Designing a small helical binder against a YhbY-family RNA-binding protein

How does a binder hold a surface that is part charged, part greasy and part bare backbone? That is the problem posed by this site on a YhbY-family RNA-binding protein from Amygdalobacter. A helix displays lysines beside hydrophobic side chains, while the C-terminal tail offers nonpolar residues, exposed peptide groups and a final arginine. Every structure and outcome here comes from computational prediction, and none has been tested by experiment.

The target, possibly one domain of the full protein: MTSKQRAFLIKLSHTLQANCQIGKAGLVEGNLQQLDAMLDKTELVKANVLPTFDTDLRDLANEIAKDIKAEVVIVIGRKIVFYRHSKELAKKGKALVLPR

The starting binder, 94 residues long: SSVREELKRIVREVLKNDPEARERALEILENMSEKRLEMMLEIYNKLKDLVKDDKELAEFVVIAAMNAVVQAEDETAEQIVAKIRKAIEAARNQ

Co-folded model of the target and the binder:
Amino acid sequence: MTSKQRAFLIKLSHTLQANCQIGKAGLVEGNLQQLDAMLDKTELVKANVLPTFDTDLRDLANEIAKDIKAEVVIVIGRKIVFYRHSKELAKKGKALVLPR
Amino acid sequence: SSVREELKRIVREVLKNDPEARERALEILENMSEKRLEMMLEIYNKLKDLVKDDKELAEFVVIAAMNAVVQAEDETAEQIVAKIRKAIEAARNQ
Repeated sequence: MTSKQRAFLIKLSHTLQANCQIGKAGLVEGNLQQLDAMLDKTELVKANVLPTFDTDLRDLANEIAKDIKAEVVIVIGRKIVFYRHSKELAKKGKALVLPR
Repeated sequence: SSVREELKRIVREVLKNDPEARERALEILENMSEKRLEMMLEIYNKLKDLVKDDKELAEFVVIAAMNAVVQAEDETAEQIVAKIRKAIEAARNQ
């Protein structure tokens, strides 16, 4: 991901509401499956880390991104934004257009 | 349609320095329904003056409006305008 693409995705993330929650059990397979499915559907997901989950959010974001083969766009407050290209959306002509 | 041609003109001008994004955007506009084209043009027209002096934000608005309209199911143009306006304000406060 180029720096221009990251800057674009950061701007775009401000249009998102957090629609995925990450709690203390957030690294179990069920939560990863939900995030994986959401990325296939939308390519860009804003997740909220529950206040009761006391962890280093940068390290958590990087661990999750590695597990689901996604990019961390930004960590801000208790929110993490992930991006992953979706071949399924691309086949439908609905994949996000990014600057180069 | 006249709306499609107007949006193509906007895309060619605003994305002139990004030929890959420009050509992909033109392809999407060719296949977009008239209802979605009208929605995209309404969104752009409501936001263009806000970003007219910032080339990068103008590019963002065109691409973000197109992406939002392609993916919209139940959103109105007004709802999309509000979300993109918020993103512009956030970008300027960084």

In the starting model, the binder's fourth helix touches the target's N-terminal helix and tail. Its fifth helix lies against target Lys11, His14 and Thr15, while its second helix and the preceding loop meet the tail. Each variant is built on the incumbent, the best design so far, and compared with it.

1. Would one expect p.Ala87Arg to bind less well than the incumbent? Yes, weaker binding is anticipated. In the binder's fifth helix, Ala87 only grazes target Lys11, His14 and Thr15. Arginine rests against Lys11 and Leu12 and hydrogen-bonds to Thr15 and the Leu12 backbone. These added contacts do not explain the loss, though a bulky cation beside a lysine may be costly.

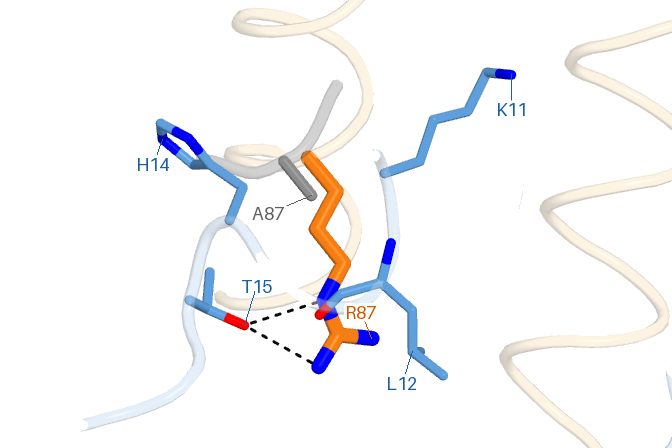
p.Ala87Arg near target Lys11, Leu12, His14 and Thr15, with the old side chain gray, the new one orange and target residues blue. Only one of the repeated predictions is pictured each time, with dashes for its possible hydrogen bonds; some don't hold up in repeat predictions, and the text doesn't count them.

2. Suppose we introduce p.Gln71Ile: what happens to binding? It is predicted to fall sharply. From the fourth helix, Gln71 hydrogen-bonds to the backbone of target Lys94. Isoleucine has no polar group to offer and hardly reaches that residue, which suggests that this stretch of tail needs a hydrogen-bonding partner.

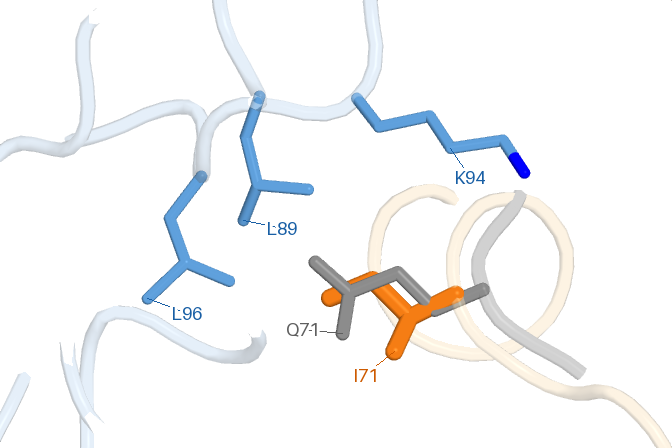
p.Gln71Ile beside target Leu89, Lys94 and Leu96.

3. Is p.Phe60Met affinity-enhancing, affinity-reducing or neutral? Strongly affinity-reducing, by prediction. Phe60, in the fourth helix, lies against target Phe8, Lys11 and Leu12. With methionine, the binder has no reliably predicted placement, so its new contacts cannot be read. A flat, rigid ring presumably fills this patch as a flexible chain cannot.

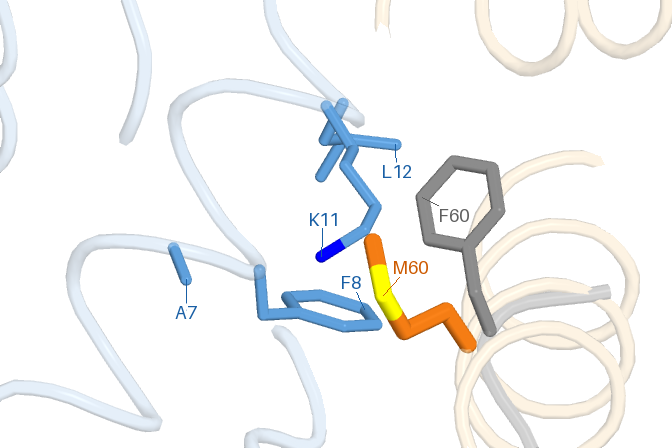
p.Phe60Met, overlaid on the earlier design's pose, with target Ala7, Phe8, Lys11 and Leu12.

4. Does p.Met66Phe make this a better binder? No, the prediction is for a worse one. Met66, also in the fourth helix, leans on target Val97, whereas phenylalanine keeps no consistent contact. Here the flexible chain seems to fit where the ring does not, so hydrophobicity alone is a poor guide.

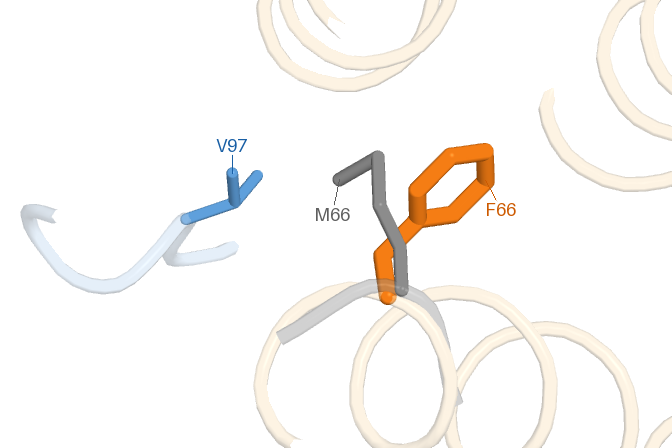
p.Met66Phe near target Val97.

5. Does p.Glu20Asp/p.Ile63Val leave binding increased, decreased or unchanged? Greatly decreased, as modelled. Each side chain loses a carbon but keeps its partners: position 20, in the second helix, still forms a salt bridge with target Arg100, and position 63, in the fourth, still touches target Phe8 and Val97. Elsewhere, binder Gln94 loses its hydrogen bond to target His14. Looser packing is plausible, but neither mutation can be singled out.

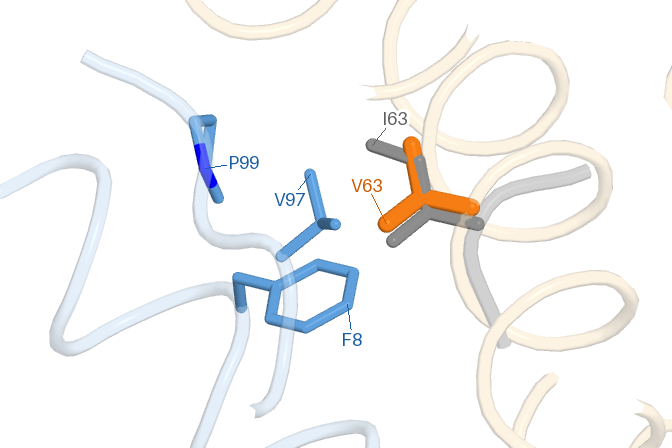
The p.Ile63Val mutation of this pair, with target Phe8, Val97 and Pro99.

6. Say we engineer in p.Glu59Asp/p.Ala87Val: gain, loss or no real change? A large predicted loss. Shortening the fourth helix's Glu59 breaks its salt bridge with target Lys4. Val87 presses on target Lys11, while binder Ala90, Ala91 and Gln94 lose their contacts with target His14 and Lys11. The branched valine may prop the fifth helix away, though the mutations are not separated.

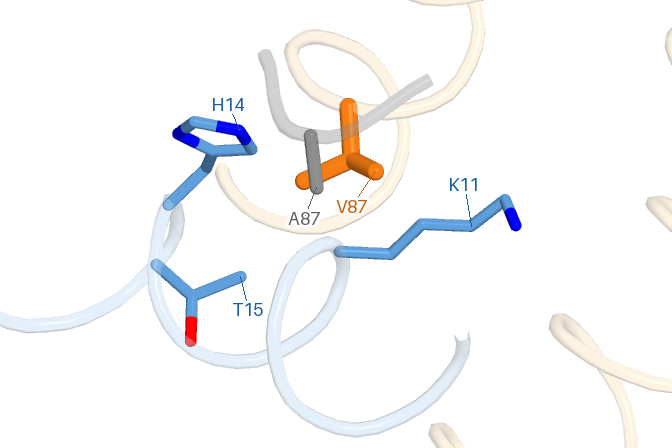
The p.Ala87Val mutation of this pair, with target Lys11, His14 and Thr15.

7. Should we anticipate weaker binding from p.Asp18Arg/p.Glu59Asp? Yes, weaker binding is expected. The binder's loop residue Asp18 touches target Arg100 and hydrogen-bonds to its backbone. Arginine gives that up, rests on target Pro99 and brings positive charge near target Lys4. Asp59 again finds no lasting partner, and binder Glu56 loses its salt bridge to target Lys11. Together the mutations appear to spoil the charge match.

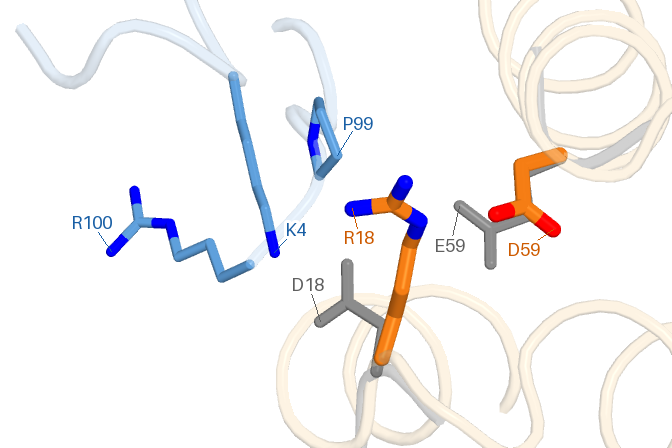
p.Asp18Arg/p.Glu59Asp with target Lys4, Pro99 and Arg100.

8. If we introduce p.Lys83Gln, what happens? Predicted binding stays put. Lysine and glutamine both reach from the fifth helix to lie against target Thr15, so this contact apparently does not need a charge. The incumbent keeps its lysine.

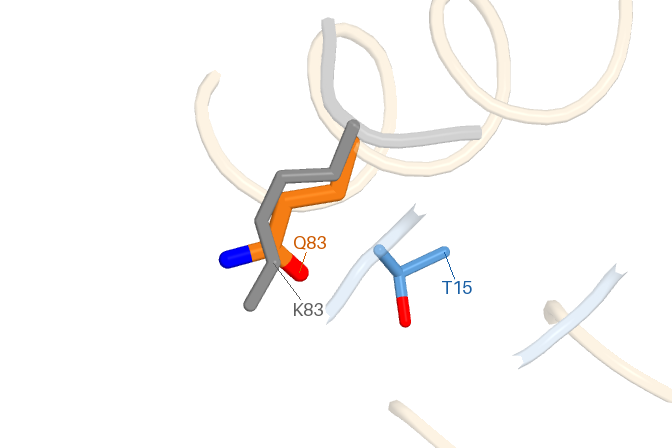
p.Lys83Gln beside target Thr15.

9. How would you categorise p.Arg24Gln/p.Ala90Glu? As affinity-reducing, in the prediction. In the second helix, Gln24 retains the arginine's contact with target Val97 and adds a hydrogen bond to target Arg100. In the fifth, Glu90 touches target His14, as alanine does. The contacts leave the decline unexplained, although partly burying a carboxylate could carry a cost.

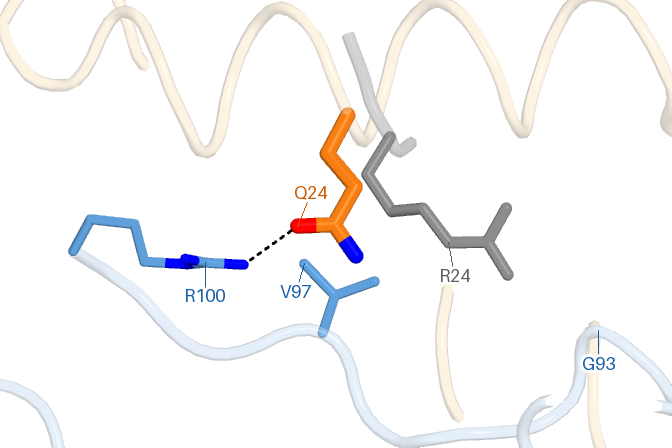
The p.Arg24Gln mutation of this pair, with target Gly93, Val97 and Arg100.

10. Does p.Leu57Ala/p.Ile84Met improve the binder? No, it is predicted to be about the same, and the incumbent stands. Alanine drops the contact that Leu57, in the fourth helix, makes with target Lys11. Position 84, in the fifth, only brushes target Thr15 with either side chain. Both positions look peripheral.

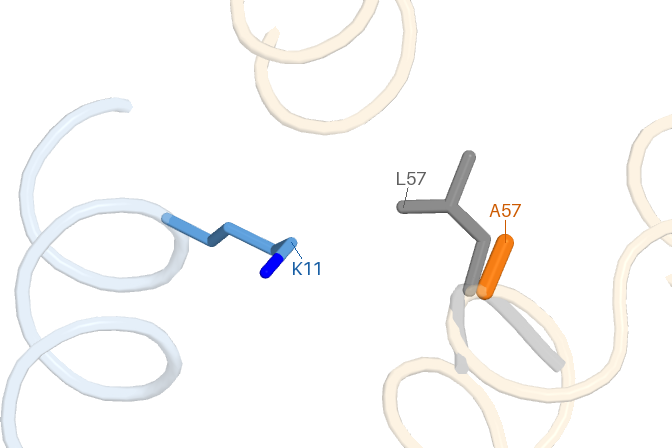
The p.Leu57Ala mutation of this pair, with target Lys11.

11. With p.Ile28Leu/p.Ala90Ile, is binding increased, decreased or unchanged? Increased, by prediction, and this variant becomes the incumbent. Leu28, in the second helix, skims target Val97 as isoleucine does, and now Gly93 too. Ile90 offers target His14 more nonpolar surface than alanine, which may help, but the credit belongs to the pair. The gain comes although binder Glu59, Met66 and Gln94 lose their respective contacts with target Lys4, Val97 and His14.

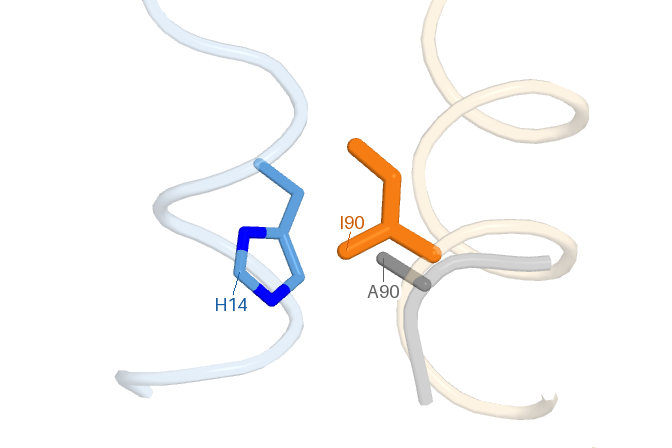
The p.Ala90Ile mutation of this pair, with target His14.

12. Say we build in p.Glu20Gly: gain, loss or no real change? A predicted gain, and it is carried forward. In the incumbent, Glu20 touches target Arg100 but no longer forms a salt bridge with it. Glycine leaves only a glancing contact. The contacts give no clear reason for the gain; perhaps removing the side chain lets the tail settle more comfortably.

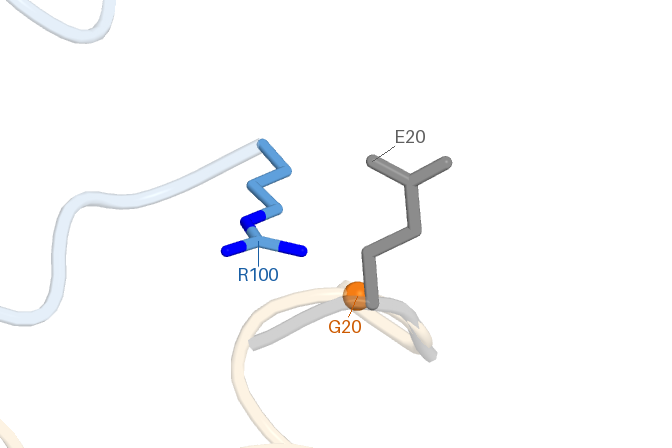
p.Glu20Gly beside target Arg100.

13. Would one expect p.Gln71Arg to bind less well than the incumbent? No, better binding is anticipated, and the mutation is kept. Arginine preserves glutamine's hydrogen bond to the target's Lys94 backbone and adds one to the backbone of Thr42. It also lies against target Thr42 and Leu96 and forms a salt bridge with Glu43. Recalling isoleucine, we can infer that this position rewards a long hydrogen-bond donor, especially one that reaches the nearby acid.

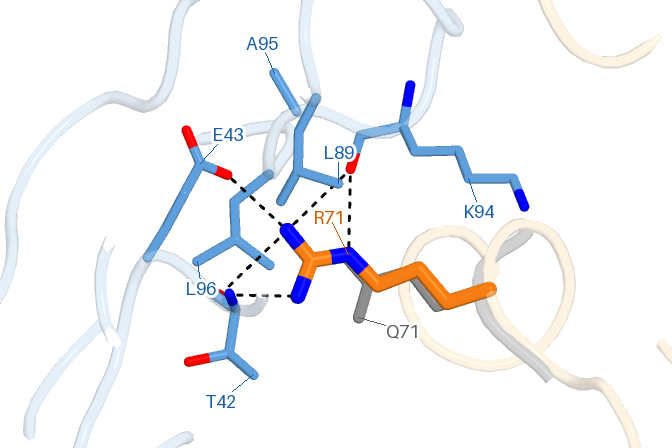
p.Gln71Arg among target Thr42, Glu43, Leu89, Lys94, Ala95 and Leu96.

14. Suppose we introduce p.Leu57Thr: what becomes of binding? It holds steady in the prediction, so leucine stays. Threonine, like alanine earlier, has no persistent contact with the target. Leucine's contact with target Lys11 therefore seems to contribute little.

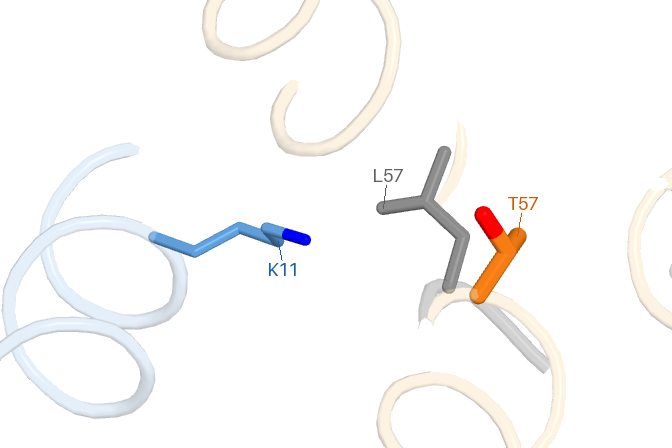
p.Leu57Thr near target Lys11.

15. Is p.Arg24Glu affinity-enhancing, affinity-reducing or neutral? Neutral, as computed, and the incumbent is unchanged. Arg24 now hydrogen-bonds to the backbone of target Gly93. Glutamate trades that for a salt bridge with target Arg100 while still touching Val97. The exchange appears roughly even, so either charge can find a partner here.

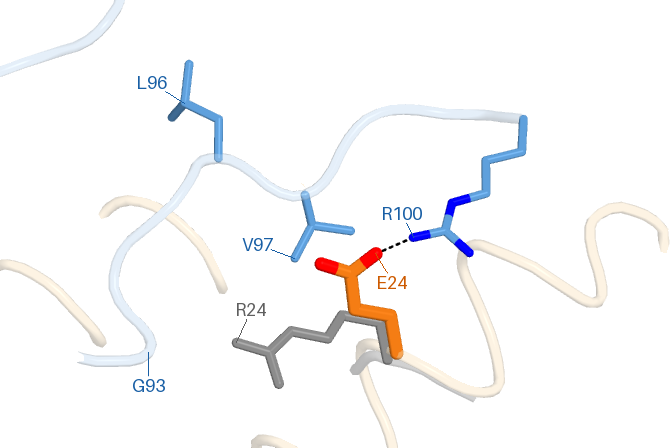
p.Arg24Glu with target Gly93, Leu96, Val97 and Arg100.

16. Does p.Asn67Asp give a better binder? No, a worse one is predicted. Asn67, in the fourth helix, sits against target Leu96 and Val97 and hydrogen-bonds to the Val97 backbone. Aspartate keeps only the Leu96 contact, probably because it lacks the amide's donor group. Binder Glu59 and Met66 regain their partners, but binder Asp18 loses a salt bridge to target Lys4, and binder Ile63 parts from target Pro99.

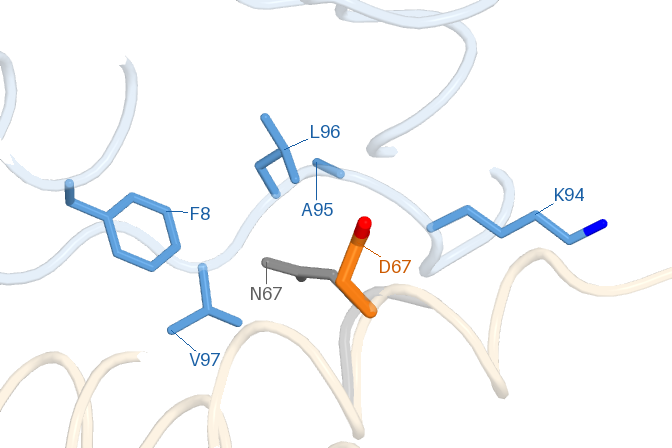
p.Asn67Asp with target Phe8, Lys94, Ala95, Leu96 and Val97.

17. Does p.Val70Met leave binding increased, decreased or unchanged? Essentially unchanged, as modelled, so valine remains. Val70, in the fourth helix, rests on target Lys94. Methionine instead brushes target Gly93, Lys94, Ala95 and Val97, and binder Glu59 recovers its salt bridge with target Lys4. A flexible chain seems to be accommodated without adding much.

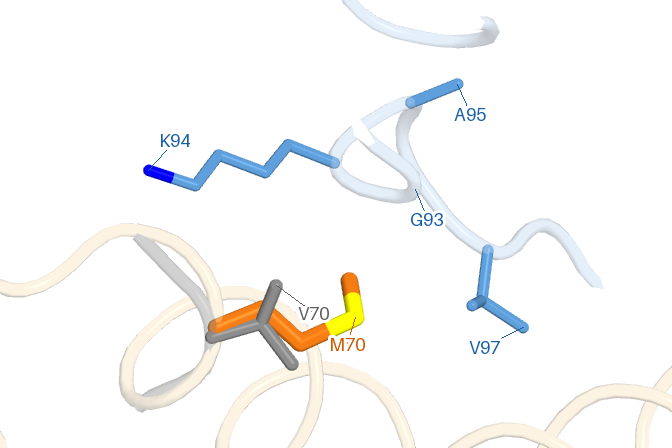
p.Val70Met with target Gly93, Lys94, Ala95 and Val97.

18. Say we engineer in p.Val70Tyr: gain, loss or no real change? A predicted loss. Tyrosine keeps valine's contact with target Lys94, adds Val97 and hydrogen-bonds to the Ala95 backbone. These contacts do not account for the result, but the rigid ring may crowd the tail where valine and methionine do not.

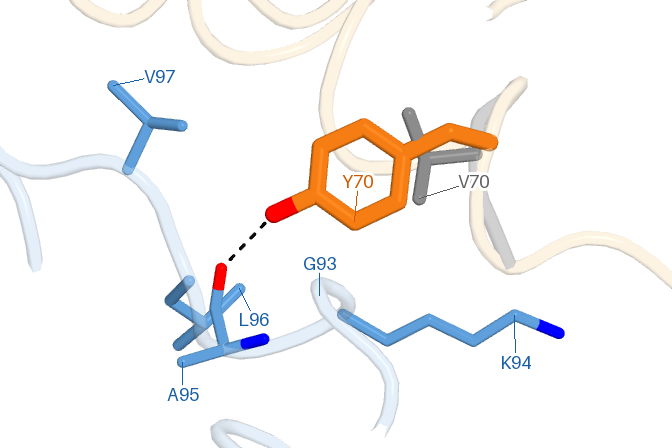
p.Val70Tyr with target Gly93, Lys94, Ala95, Leu96 and Val97.

19. Should we anticipate weaker binding from p.Gln94Ile? No, comparable binding is expected, and glutamine stays. In the incumbent, the binder's terminal Gln94 makes only faint contact with target His14 and Ile76, and isoleucine makes none that lasts. There is apparently little here to lose.

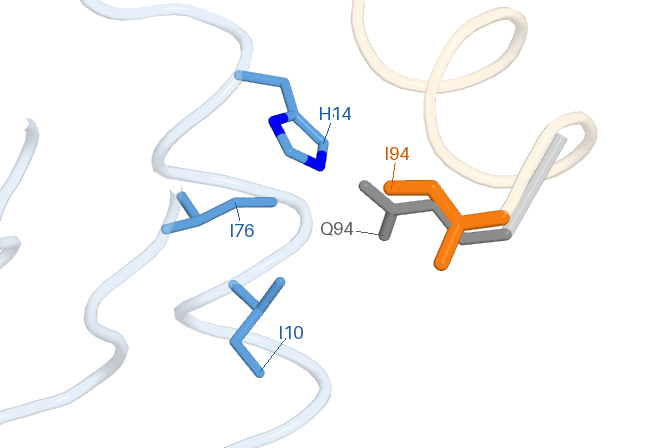
p.Gln94Ile near target Ile10, His14 and Ile76.

The best design overall is variant 13, p.Glu20Gly/p.Ile28Leu/p.Gln71Arg/p.Ala90Ile relative to the start. It is predicted to bind far better than the starting binder, and its interface is modelled with confidence.

Its sequence: SSVREELKRIVREVLKNDPGARERALELLENMSEKRLEMMLEIYNKLKDLVKDDKELAEFVVIAAMNAVVRAEDETAEQIVAKIRKAIEIARNQ

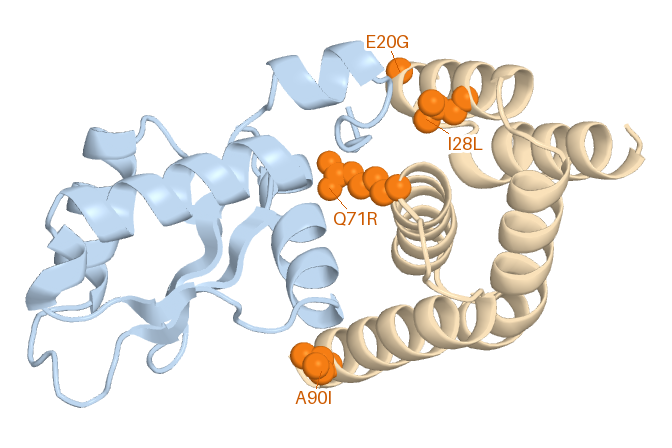
The whole final complex, with the target pale blue, the binder pale orange and the side chains that differ from the start as orange spheres.

So what does this target want from a binder? The predictions favor an interface carried by the fourth helix. It needs an aromatic ring at binder position 60 against target Phe8, Lys11 and Leu12, an amide at 67 for the target's Val97 backbone, and arginine at 71 to link target Thr42, Glu43 and the Lys94 backbone. Around these, they favor glycine at binder position 20, a modest aliphatic residue at 70, and Leu28 together with Ile90. With less certainty, because the evidence comes from paired mutations, they support keeping binder Ile63 against target Phe8 and Val97, and binder Asp18 near target Lys4 and Arg100. Binder positions 24, 57, 83, 84 and 94 appear more forgiving.

The predictions argue against methionine at binder position 60, aromatic rings at 66 and 70, an acid at 67, a short nonpolar side chain at 71, and replacing the small Ala87 with something bulky. Extra contacts alone do not assure a predicted gain: the clearest benefit comes where a side chain keeps an existing backbone hydrogen bond and also reaches a complementary charge.